The target is a CYTH domain-containing protein from unclassified Candidatus Micrarchaeota.

Target sequence: MREREERFLVAGFKAFESKILKRGYVARRLKSAVTDEYYSPAGEFWNPKKKSLRLRVYGKNAKIIFCERARGTADKTVLFEGKPGEARRLLKVLGLVKRFTVAKLETVVFTKGKTSFAVERVKGLGWTGEAELHGRGAGALKDLHALGVKTSREPLASLWLKRAAFTRRTGTEKSCRPRRP

Starting minibinder: MKDLTPSSIVKFAKKVLKNLGSESFESIAKRFLKNFFSNFGSDPKDSKKVRELLAKLAVDIEKISDDD

All structures and effects on binding described here are computational predictions, not measurements.

## Candidate 1: K14L and F32V

Once K14L and F32V are introduced, the predicted interaction with the target weakens. In the starting binder, F32 of helix 2 rests against target V93 and L94, while K14 of helix 1 has no stable partner. The candidate cannot be placed reliably, so the loss of aromatic bulk is only a possible cause. The starting design remains the reference, the best so far.

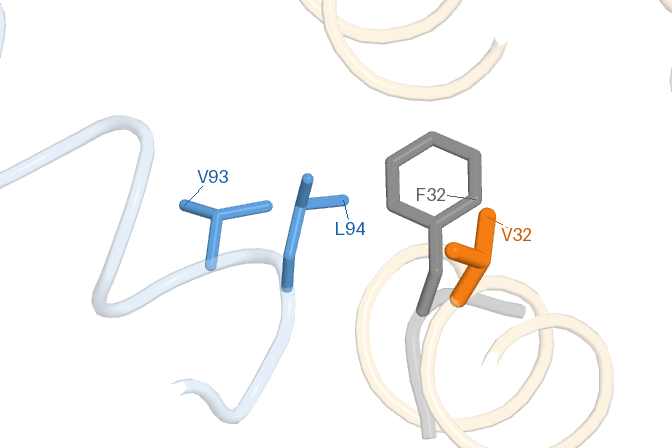
F32V beside target V93 and L94, with the old side chain gray, the new one orange and target residues blue. In every panel, a dashed line is a polar contact in that particular model; a bond that most other predictions lack is treated as absent in the text.

## Candidate 2: I9V and D68Q

Modelled engagement of the target by the I9V/D68Q variant intensifies. In helix 1, the smaller valine exchanges target L90 for V93 and L94, and binder F12 and A13 gain nonpolar contacts. The terminal residue 68 stays out of the interface. The helix may settle better on this hydrophobic patch, though neither edit is tested alone. Both enter the reference.

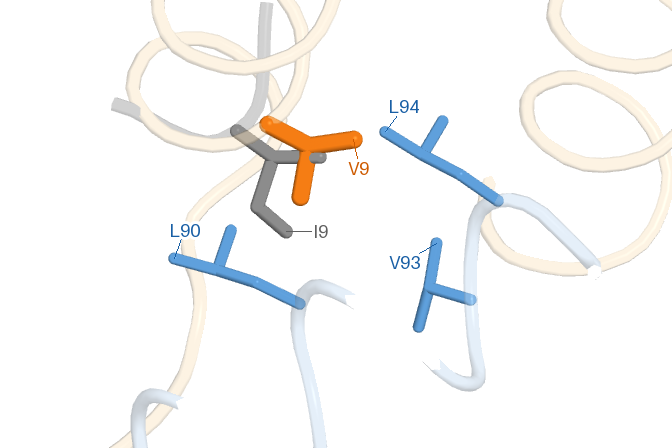
I9V with target L90, V93 and L94.

## Candidate 3: L4N and S24D

Looking at L4N and S24D, the computed binding verdict is unfavorable. Binder L4, in the opening loop, lies against target R89, L90 and V93; asparagine keeps only R89. Between helices 1 and 2, D24 gains target W46 and a salt bridge to K51, but sits close to the like-charged E44. Lost hydrophobic contact or repulsion could outweigh these gains. Neither edit is kept.

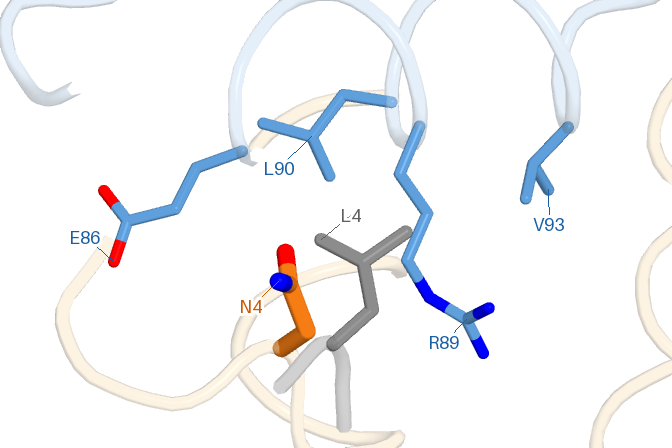
L4N with target E86, R89, L90 and V93.

## Candidate 4: K15E and R31E

With K15E and R31E in place, the interaction is predicted to weaken. In helix 1, E15 only grazes target L79, which lysine leaned on. In helix 2, E31 meets target G95 but gives up arginine's contact with P41 and hydrogen bond to the A42 backbone. Neither acid finds a positive partner, which may explain the decline. The reference stands.

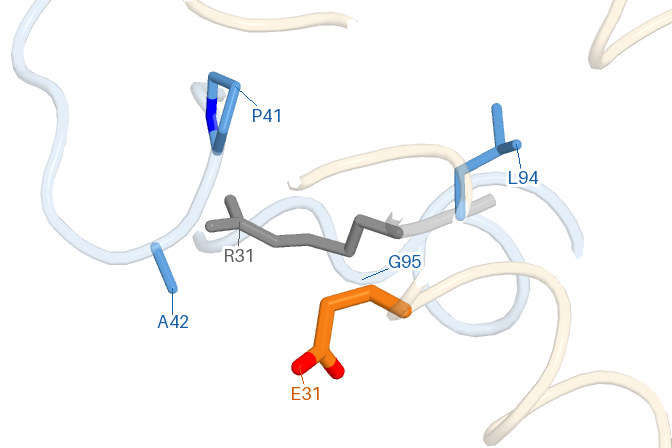
R31E with target P41, A42, L94 and G95.

## Candidate 5: F12V and N35R

Predicted engagement by the F12V/N35R variant wanes sharply. In the reference, F12 nestles among target I64, L79, F80, L90, L91 and L94, while N35 in helix 2 hydrogen-bonds to the L94 backbone. No dependable binding arrangement emerges for the candidate. Valine is probably too small for that hydrophobic cluster, although the arginine may also contribute. Both edits are discarded.

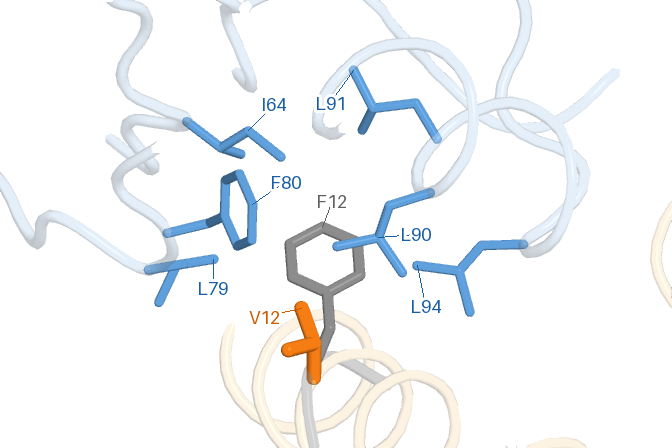
F12V amid target I64, L79, F80, L90, L91 and L94.

## Candidate 6: N19K and N39E

For N19K and N39E, the predicted verdict is favorable. In helix 1, the longer K19 retains target F66 and reaches T77 with a hydrogen bond. In helix 2, E39 retains target V93, forms a salt bridge with K92 and hydrogen-bonds through its backbone to R89. Both plausibly help by adding polar links around the hydrophobic patch, and the pair is carried forward.

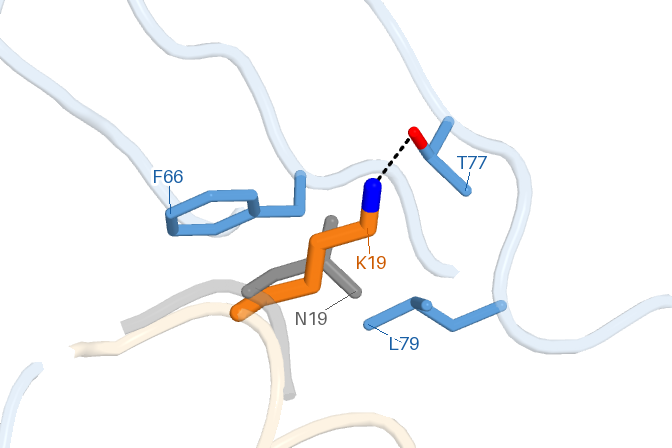
N19K with target F66, T77 and L79.

## Candidate 7: E23D and F36L

Once E23D and F36L are made, the modelled interaction weakens. Loop residue 23 keeps its salt bridge to target K51, and residue 36 in helix 2 still just brushes V93. Farther along, binder E39 loses contacts with target R89 and K92, and F40 leaves V93, hinting that the end of the helix shifts. The reference is unchanged.

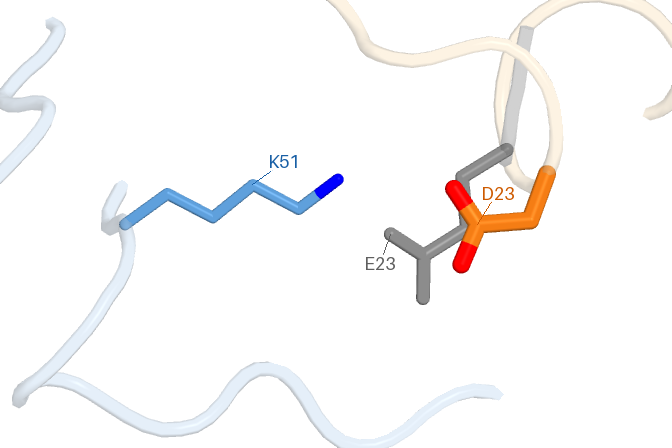
E23D beside target K51.

## Candidate 8: K2E and R31V

Engagement by the K2E/R31V variant is computed to intensify. Binder R31 here touches only target G95; valine keeps that contact and adds L94. In the opening loop, residue 2 goes from no lasting contact to a faint one with target E86. A compact nonpolar residue at 31 may suit the neighboring leucine better than either charge does, but its effect is not isolated. This becomes the reference.

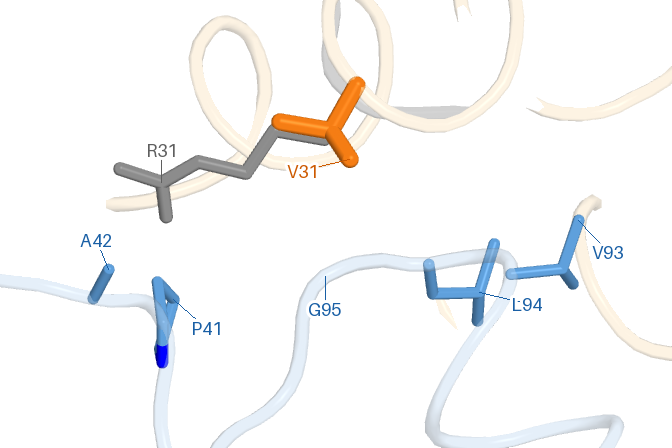
R31V with target P41, A42, V93, L94 and G95.

## Candidate 9: S27R and F32V

Looking at S27R and F32V, the modelled verdict is unfavorable. In helix 2, R27 replaces serine's hydrogen bond to target E44 with a salt bridge, and also reaches P41 and the A42 backbone. V32 holds target L94 but loses V93. The added polar contacts may not compensate for the missing ring. Neither edit is retained.

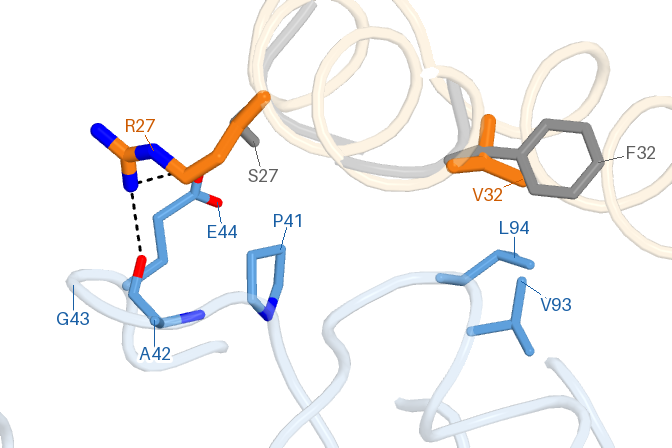
S27R and F32V with target P41, A42, G43, E44, V93 and L94.

## Candidate 10: M1D and S7E

When M1D and S7E are introduced, the predicted interaction weakens. Neither the binder's first residue nor position 7 in helix 1 holds the target, before or after. Binder V31 loses target L94 and G95, but the contacts do not show why these distant acids would cause that. Both are dropped.

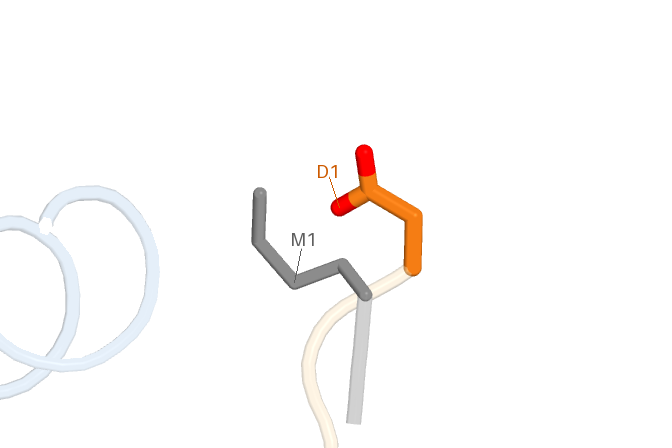
M1D, with the old binder overlaid on the new pose and no target residue near enough to draw.

## Candidate 11: L33V and F36S

Computed engagement by the L33V/F36S variant falls steeply. In helix 2, residue 33 has no persistent target contact and residue 36 only skims V93, in both versions. Direct contacts therefore explain little; the larger hydrophobic side chains may instead support the binder's own fold. The reference stays.

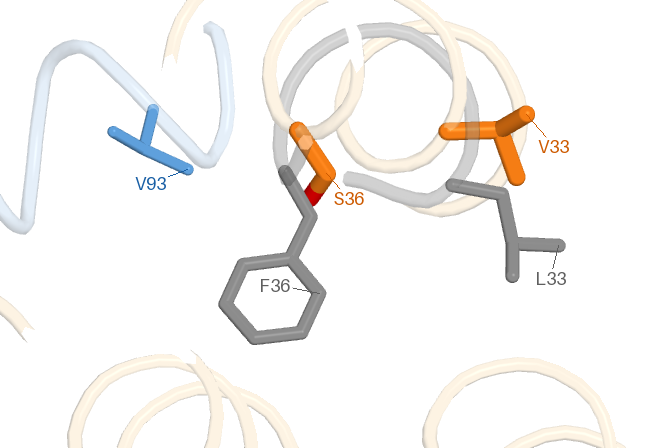
F36S and L33V near target V93.

## Candidate 12: D3P and D46V

For D3P and D46V, the predicted verdict is strongly unfavorable. Proline in the opening loop loses only a marginal contact with target E86, and residue 46 in helix 3 remains outside the interface. Proline could constrain the loop, since neighboring binder L4 loses target F80, but the cause is unresolved. The edits are set aside.

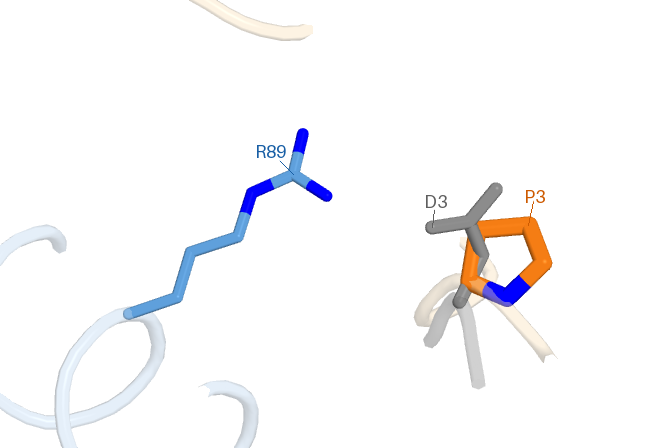
D3P near target R89.

## Candidate 13: F32V and F36S

Once F32V and F36S are combined, the modelled interaction weakens greatly. V32 again keeps target L94 without V93, and S36 loses even the light touch on V93. Removing two rings from helix 2 may undermine both the interface and the fold. Every candidate carrying either edit falls short, though neither appears alone. The reference holds.

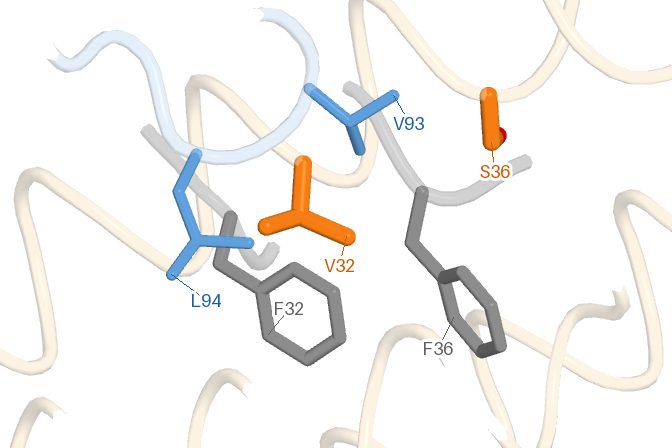
F32V and F36S with target V93 and L94.

## Candidate 14: F12L and K56D

Expected engagement by the F12L/K56D variant wanes markedly. L12 keeps target F80 and L90 but no longer reaches I64, L79 or L94. Residue 56 in helix 3 lacks a target partner throughout. Together with F12V, this suggests that the site needs phenylalanine's size and shape as well as its hydrophobicity. Neither edit is adopted.

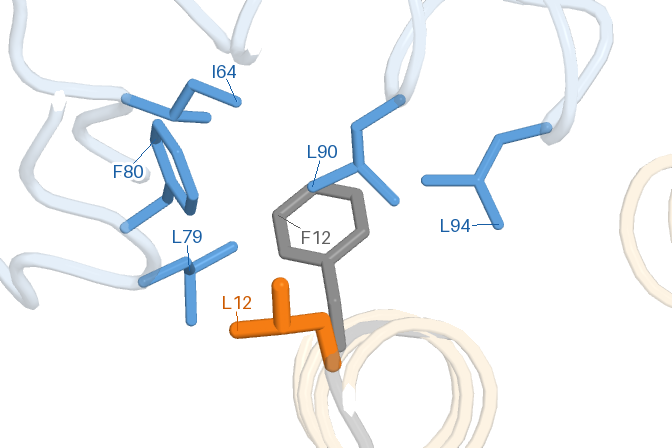
F12L amid target I64, L79, F80, L90 and L94.

## Candidate 15: L4I and S8Q

Looking at L4I and S8Q, the computed verdict is very unfavorable. I4 keeps target E86 and L90 but loses F80, while Q8 in helix 1 gains only a glancing contact with L90. Branching nearer the backbone may shorten the reach of residue 4, although this small change hardly explains so large a drop. The reference is retained.

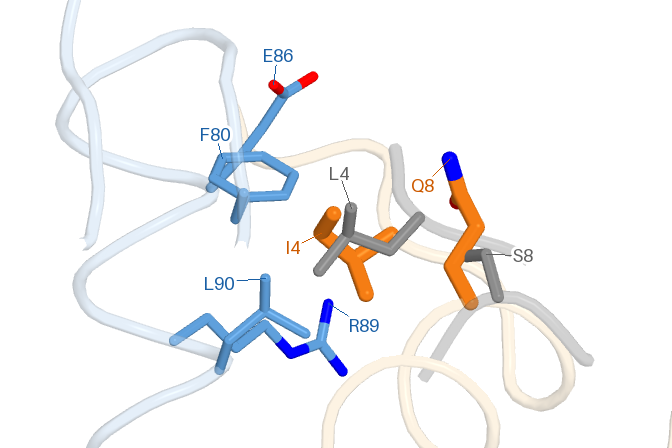
L4I and S8Q with target F80, E86, R89 and L90.

## Candidate 16: K15I and F40R

With K15I and F40R introduced, the predicted interaction weakens substantially. I15 sits more firmly on target L79. In helix 2, however, R40 loses phenylalanine's contacts with target R89 and V93, and binder E39 trades its K92 salt bridge for one with R89. A positive charge probably fits poorly beside target R89. Both edits are left behind.

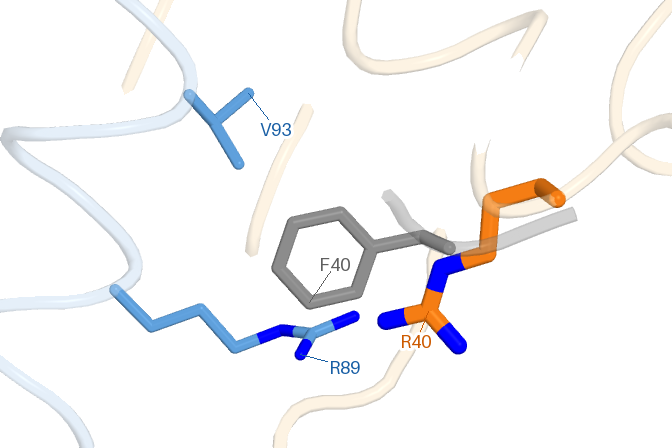
F40R with target R89 and V93.

## The final design and the target's preferences

Candidate 8 is the best overall, carrying K2E, I9V, N19K, R31V, N39E and D68Q. Its interface is modelled with confidence, and it is predicted to bind far better than the start.

Final sequence: MEDLTPSSVVKFAKKVLKKLGSESFESIAKVFLKNFFSEFGSDPKDSKKVRELLAKLAVDIEKISDDQ

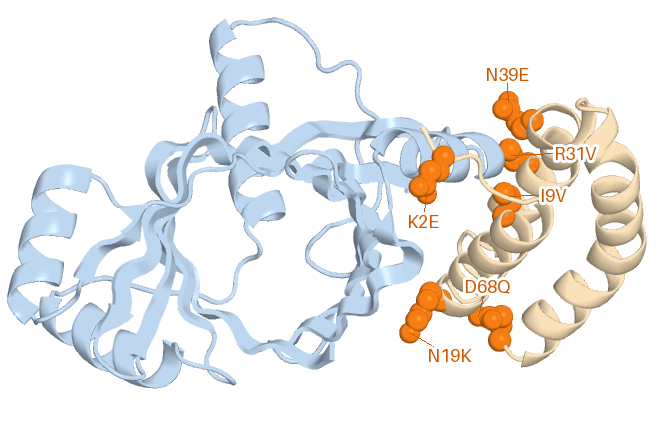
The final complex, with the target pale blue, the binder pale orange and side chains that differ from the start as orange spheres.

The predictions favor broad nonpolar coverage of target F80, L90, V93 and L94. On the binder, that means phenylalanine at 12, 32 and 40, leucine at 4 and compact valines at 9 and 31. Binder V16, L20 and I28 extend this surface, though they are never varied.

Around it, the favored binder offers a long hydrogen-bond donor at 19 for target T77, an acid at 39 for K92, and small hydroxyl side chains at 24 and 27 for E44.

The predictions argue against shrinking the phenylalanines, placing an acid beside target E44 or a base beside R89, and trimming binder L33 and F36 merely because they make little contact. Since all edits come in pairs, these preferences remain inferences, best supported where several candidates agree, as at binder positions 12, 32 and 36.